Designing a minibinder for a MazG domain

The target is the NTP pyrophosphohydrolase MazG putative catalytic core domain-containing protein from Pseudomonadota, possibly a single domain of it.

Target sequence: MKDYQHRVEEWLVACFPPESWSNKHERVHRFLEESLELAQAHGCSKEDAITLVSYVYGRPTGQPDAETGGVLVTLAALCSATEVDLAGAGERELAKNWARIDAIRQKQASKPPGSPLPE

Starting minibinder sequence: NNRLSKYSRAQLEKMLRRVGNFLEYAEEYLEEIAEDSPESRASFEESYADKKELYAELQEALQ

The two are predicted to dock like this:
């Protein structure tokens, strides 16, 4: 039985070359961009986001496993507070990404290697 | 000339597993996506061909 993470891996392999899907910096930058877009969609101001950046980087670096858990819990709490169906939103987005495979692959083929900018 | 030469054996083994999982999925999904858009189907078929080639390269690199 394939879980959501494995199904996302299938899509990543389909859309990106190995130097991209395995590139930690690219995955981190995309995650951060989407996180900021979600916060913005709920009214988080640029100023508050910048303040939080300073707060986070003023503290010791956490551990990836523990911080991953924290992201998951707080995302679910945000979804509950805003009446978003977390599982449903994820399924719709993955399906949309599969439907857009042509556009995504074309953008990737024209992108300079190692670029942190969005596709 | 060898896009795989910069990876460790452990990385190559992980890539082989992931590409293999995708290829297995893709063989079943190709009939479903044929009912979607022609552009998406063509791009998926191209990806499938590319990843079959990559899989063969990974197998050779791990011999």
């Amino acid at each position: 039985m394939k879980d959501y993470q494995h199904r996302v891996e299938e899509w990543l392999v389909a859309c990106f070359p190995p130097e991209s899907w395995s590139n930690k910096h690219e995955r981190v930058h995309r995650f951060l961009e989407e996180s900021l877009e979600l916060a913005q969609a709920h009214g988080c101001s640029k100023e508050d986001a910048i303040t939080l950046v300073s707060y986070v980087y003023g503290r010791p670096t956490g551990q990836p496993d523990a911080e991953t858990g924290g992201v998951l819990v707080t995302l679910a709490a945000l979804c509950s507070a805003t009446e978003v169906d977390l599982a449903g939103a994820g399924e719709r987005e993955l399906a949309k990404n599969w439907a857009r495979i042509d556009a995504i692959r074309q953008k990737q083929a024209s992108k300079p290697p190692g670029s942190p900018l969005p596709e | 000339n060898n896009r795989l030469s910069k990876y460790s054996r452990a990385q190559l083994e992980k890539m082989l597993r992931r590409v293999g999982n995708f290829l297995e999925y893709a063989e079943e999904y190709l009939e479903e996506i044929a009912e979607d858009s022609p552009e998406s189907r063509a791009s998926f078929e191209e990806s499938y061909a590319d990843k079959k080639e990559l899989y063969a390269e990974l197998q050779e690199a791990l011999q």

Every verdict on binding here, like every structure, comes from computation rather than measurement.

Problem: Does mutating the binder's Arg18 to Leu and Asp50 to Glu help or harm predicted binding?

Solution: It helps greatly in the prediction, and this becomes the best design so far. On the binder's first helix, Leu18 gives up a salt bridge to target Glu9 but still rests against it, and now joins binder Met15 in reaching target Trp21. On the second helix, Glu50 preserves the salt bridge to target Arg105. Covering the tryptophan with nonpolar side chains may explain the gain, though the mutations arrive together.

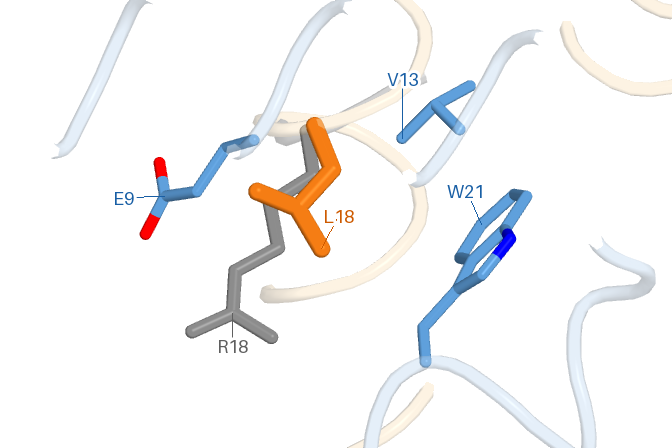
Arg18 to Leu beside target Glu9, Val13 and Trp21, with the old side chain gray, the new one orange and target residues blue. Throughout, dashed lines are the polar contacts of just the one model drawn; only those that persist from model to model count as bonds in the text.

Problem: Is Leu18 to Ser with Val19 to Ile harmful or helpful to the modelled complex?

Solution: Very harmful, and both are dropped. Binder Leu18 and Val19 both lean on target Trp21, whereas the variant cannot be placed reliably. A small, polar serine may leave that ring poorly covered.

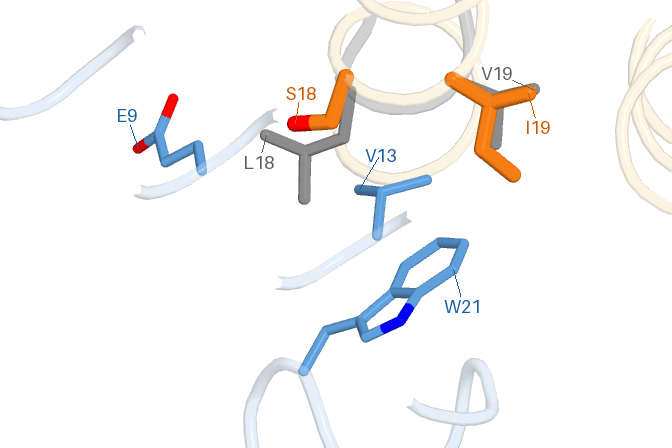
Leu18 to Ser and Val19 to Ile, overlaid on the earlier pose near target Glu9, Val13 and Trp21.

Problem: Arg17 to Ala plus Phe22 to Asp: good idea or bad?

Solution: Bad; predicted binding drops sharply. No dependable pose emerges. Binder Arg17 only grazes target Glu9, while Phe22 covers target Val13 and Ala14, so a charge on that nonpolar patch is the likelier culprit.

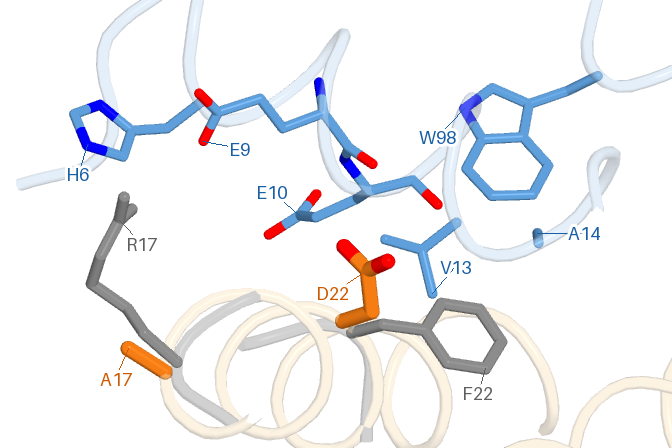
Phe22 to Asp and Arg17 to Ala, overlaid on the earlier pose near target Glu9, Val13 and Ala14.

Problem: Which way do Lys14 to Ile and Arg17 to Gln shift predicted affinity?

Solution: Downward, by a wide computed margin. Binder Lys14 loses its hydrogen bond to target Ser22, which isoleucine's side chain cannot make, and neither new residue holds a steady contact. These modest losses do not fully explain the fall.

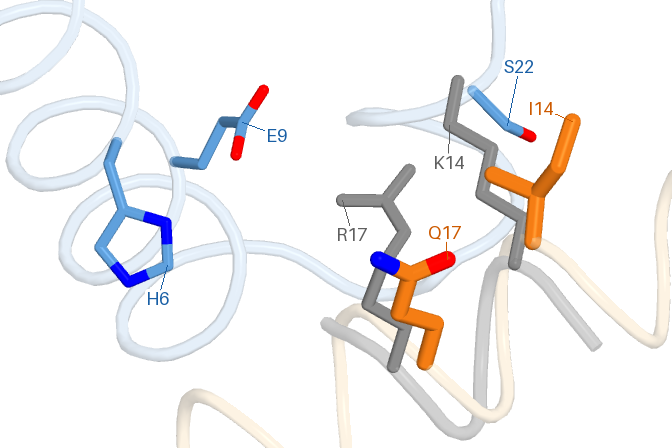
Lys14 to Ile and Arg17 to Gln near target His6, Glu9 and Ser22.

Problem: Is predicted binding diminished by Met15 to Phe, Tyr25 to Phe and Asp36 to Ala?

Solution: No, it is predicted to improve, and all three carry forward. Binder Phe15 retains target Pro18 and Trp21 and adds Ser22, perhaps because a broad ring covers more surface. Phe25 sits against target Glu10 and Trp98 as the tyrosine does, while loop position 36 has no lasting contact either way.

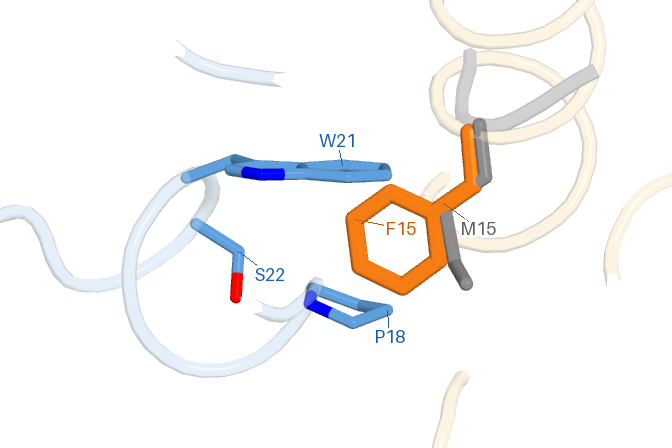
Met15 to Phe beside target Pro18, Trp21 and Ser22.

Problem: With Phe15 to Met, Leu18 to Arg and Phe25 to Tyr, does the modelled binder hold on any differently?

Solution: Yes, its predicted hold is far weaker. Met15 misses target Ser22, Arg18 misses target Glu9, and Tyr25 leaves target Trp98 and only skims Glu10. Binder Tyr29 and Ile33 pick up those last two residues, apparently without making up the difference.

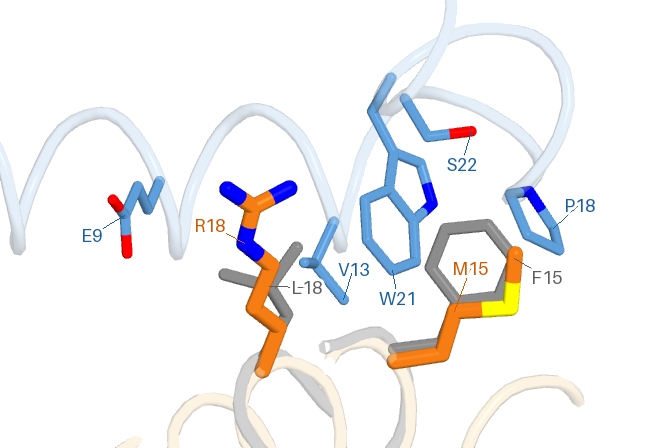
Leu18 to Arg and Phe15 to Met near target Glu9, Pro18, Trp21 and Ser22.

Problem: Put plainly, do Val19 to Trp and Phe44 to Leu help or harm?

Solution: They harm predicted binding severely. The variant has no trustworthy pose. Tryptophan may be too bulky where binder Val19 meets target Trp21, and leucine may underfill the space Phe44 occupies against target Trp98 and Ile101.

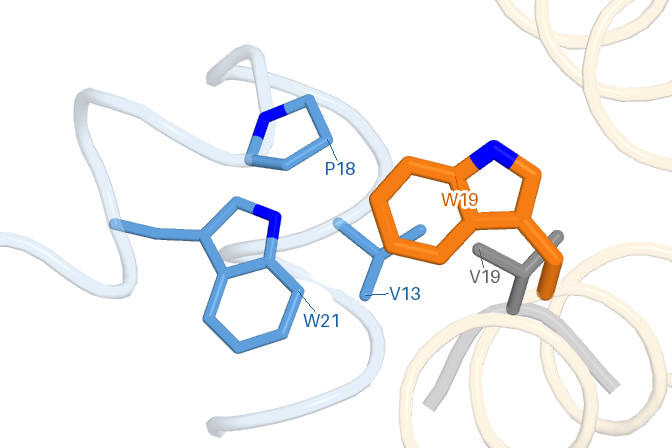
Val19 to Trp near target Val13, Pro18 and Trp21.

Problem: Are Leu18 to Tyr and Ser47 to Leu helpful or harmful to the predicted complex?

Solution: Strongly harmful. The binder shifts, with Tyr18 lying on target Glu9, Glu10 and Val13 and leaving Trp21. Leu47 meets target Ile101, giving up serine's hydrogen bond to the target Ala14 backbone. Binder Arg3 and Leu4 reach target Pro18, but Phe15 and Val19 lose packing. The larger side chains may not fit the earlier arrangement.

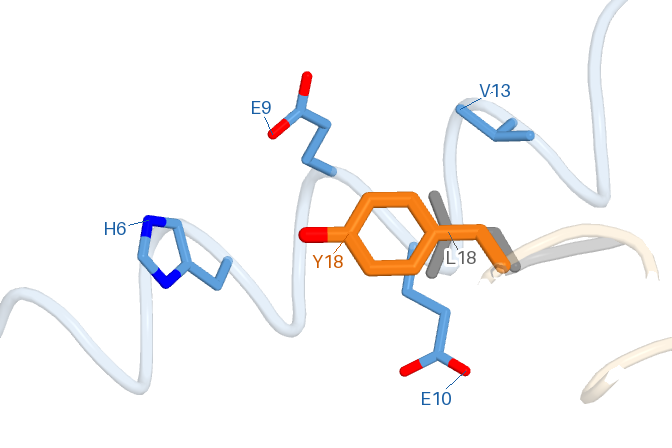
Leu18 to Tyr near target Glu9, Glu10 and Val13, with the old binder overlaid on the new pose.

Problem: Is it a good idea to combine Phe25 to Tyr, Phe44 to Ala and Lys51 to Tyr?

Solution: No; expected binding plunges. With no convincing pose, the cause is uncertain. Alanine removes the ring that meets target Trp98 and Ile101, and tyrosine may fail to reproduce Lys51's hydrogen bond to the target Val13 backbone.

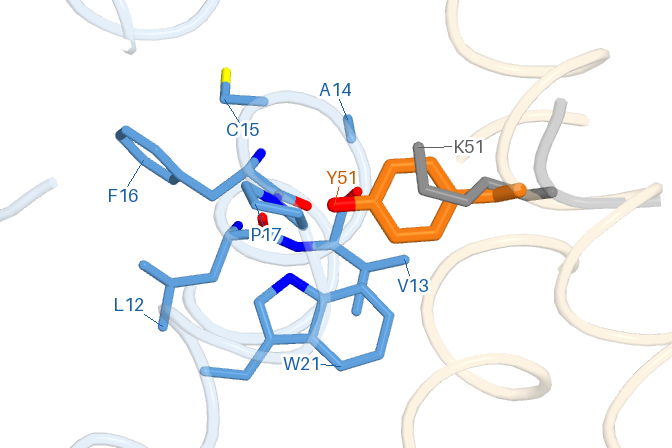
Lys51 to Tyr, overlaid on the earlier pose near target Val13, Ala14 and Trp21.

Problem: In which direction do Phe15 to Met and Phe25 to Tyr move computed affinity?

Solution: Downward; affinity is expected to drop. Met15 loses target Ser22, and Tyr25 abandons target Trp98, merely brushing Lys2 and Glu10. Binder Ala36 remains, so one or both phenylalanines appear to matter. The loss is milder than when Leu18 also reverts to Arg, which supports leucine there.

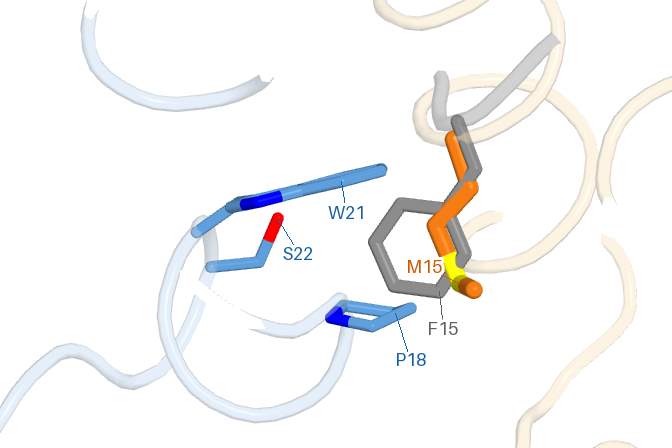
Phe15 to Met beside target Pro18, Trp21 and Ser22.

Problem: Does predicted binding weaken with Lys14 to Trp and Ser43 to Asp?

Solution: Yes, it is predicted to weaken greatly. Binder Trp14 gains packing against target Trp21 and Ser22, and Asp43 replaces a hydrogen bond to target Arg105 with a salt bridge. However, Asp43 also sits beside the negative charge of target Asp102, and that repulsion may outweigh the gains.

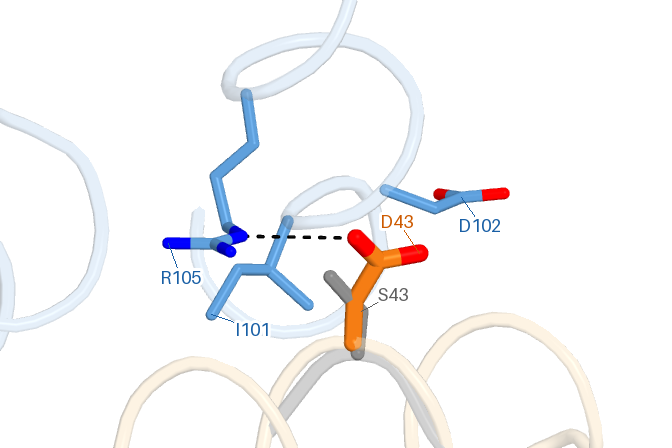
Ser43 to Asp near target Ile101, Asp102 and Arg105.

Problem: If we swap in Gln11 to Arg and Ser40 to Ala, does the modelled grip change?

Solution: Yes, the binder is predicted to hold on better, making this the best design so far. The longer Arg11 hydrogen bonds to target Ser22, which glutamine hardly reaches. Ala40 loses a hydrogen bond to the target Ala99 backbone and makes only light contact, while binder Ser43 settles against target Ile101. Either mutation could be responsible.

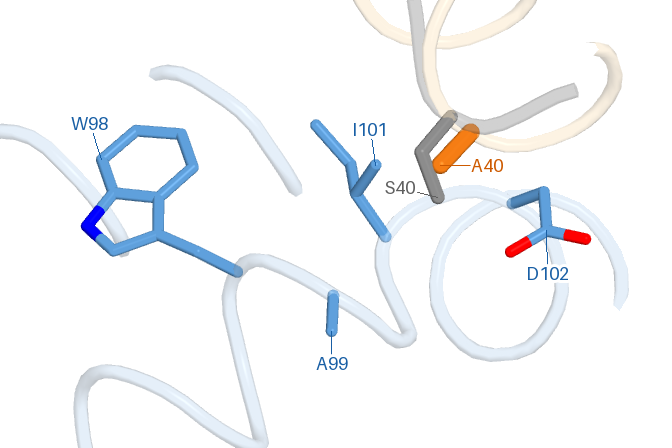
Ser40 to Ala near target Trp98, Ala99, Ile101 and Asp102.

Problem: Do Phe15 to Gly and Leu54 to Ile help binding or harm it in the model?

Solution: They do great harm to predicted binding. Gly15 scarcely reaches target Trp21, and Ile54 keeps target Pro18 but loses Trp21. Binder Arg11 also loses its bond to target Ser22. Binder Lys14 takes over that bond and Lys51 meets the tryptophan, but they seem poor substitutes for the missing nonpolar cover.

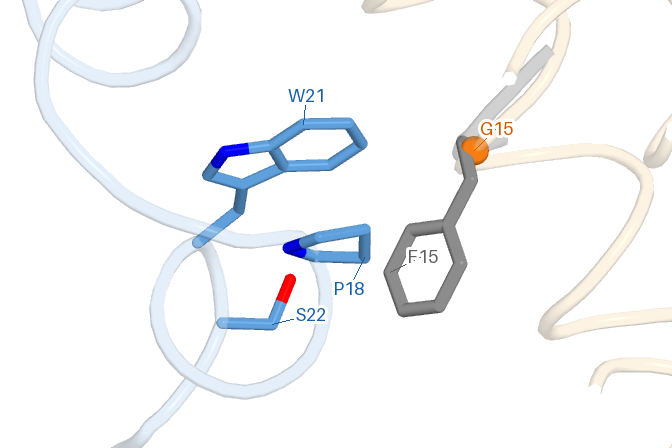
Phe15 to Gly beside target Pro18, Trp21 and Ser22.

Problem: Is Tyr7 to Arg with Arg11 to Ala harmful or helpful to the computed complex?

Solution: Highly harmful. The variant finds no reliable placement. Alanine cannot supply Arg11's hydrogen bond to target Ser22, and Tyr7, in a binder loop, only grazes target Pro18 and Glu19. Those contacts leave the size of the loss unexplained.

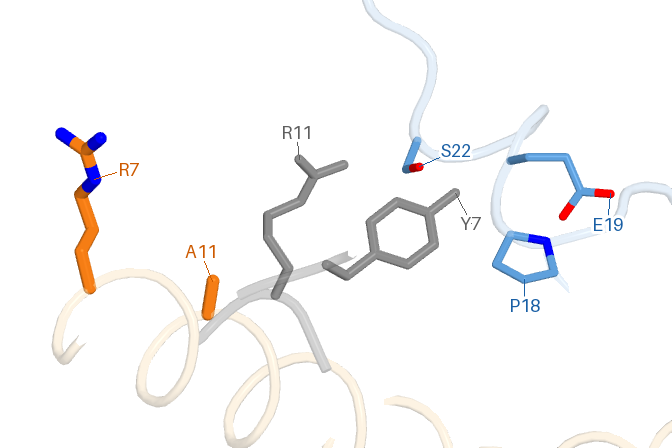
Tyr7 to Arg and Arg11 to Ala, overlaid on the earlier pose near target Pro18, Glu19 and Ser22.

Problem: How about Phe15 to Met with Ala40 to Asn: good move or bad?

Solution: Bad; predicted binding drops. Binder Asn40 adds backbone hydrogen bonds at target Ala99 and Asp102 and touches Ile101. Yet binder Ser43 loses that isoleucine and Met15 again misses target Ser22, suggesting that added hydrogen bonds need not repay lost packing.

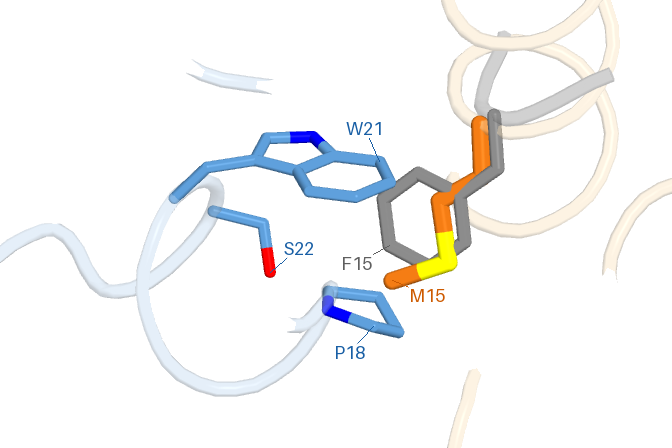
Phe15 to Met near target Pro18, Trp21 and Ser22.

Problem: Where do Glu39 to Thr, Glu50 to Gln and Lys51 to Leu send expected affinity?

Solution: Steeply downward in the prediction. No credible pose remains. Neutral glutamine cannot form the salt bridge to target Arg105, leucine's side chain cannot hydrogen bond to target Val13, and the shorter threonine may miss target Asp102. Any of these could contribute.

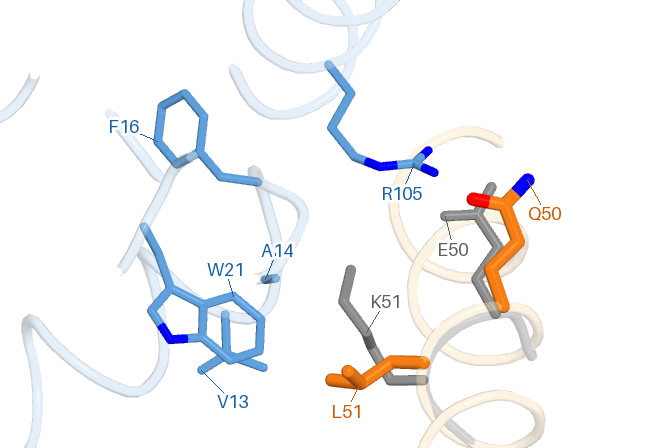
Lys51 to Leu and Glu50 to Gln, overlaid on the earlier pose near target Val13, Trp21 and Arg105.

Problem: Is modelled binding diminished by Phe15 to Val and Ala40 to Tyr?

Solution: Yes, modelled binding is greatly diminished. The pose is unresolved, but valine may be too short to span target Pro18, Trp21 and Ser22, and tyrosine may crowd target Ala99, Ile101 and Asp102.

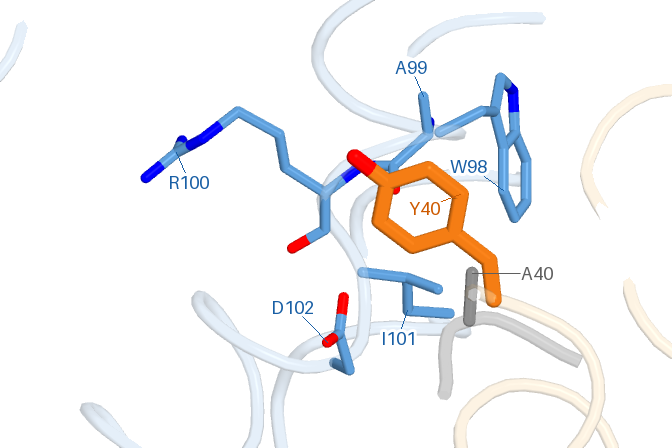
Ala40 to Tyr, overlaid on the earlier pose near target Ala99, Ile101 and Asp102.

The best design overall carries Gln11 to Arg, Met15 to Phe, Arg18 to Leu, Tyr25 to Phe, Asp36 to Ala, Ser40 to Ala and Asp50 to Glu. It is predicted to bind far better than the start, with a confidently modelled interface.

Final sequence: NNRLSKYSRARLEKFLRLVGNFLEFAEEYLEEIAEASPEARASFEESYAEKKELYAELQEALQ

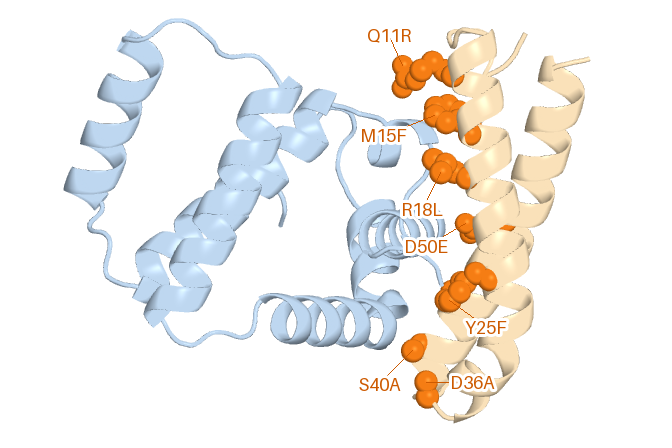
The final complex, with the target pale blue, the binder pale orange and side chains that differ from the start as orange spheres.

The predictions favor a binder that covers this target's nonpolar patches. Binder Phe15, Val19 and Leu54 surround target Trp21, Phe22 covers target Val13 and Ala14, and Phe25 and Phe44 meet target Trp98. Leucine is favored at binder position 18, even beside target Glu9.

They also favor well-placed polar groups: binder Glu46, Glu50 and a neutral Ser43 for target Arg105, Ser47 and Lys51 for the target backbone at Ala14 and Val13, and Arg11 for target Ser22.

Because the mutations come in groups, the warnings for single positions are inferences. The predictions argue against shrinking binder Phe15 or Phe44, adding bulk at 18, 19, 40 or 47, placing an acid at 22 or 43, and removing the charged groups at 11, 50 and 51.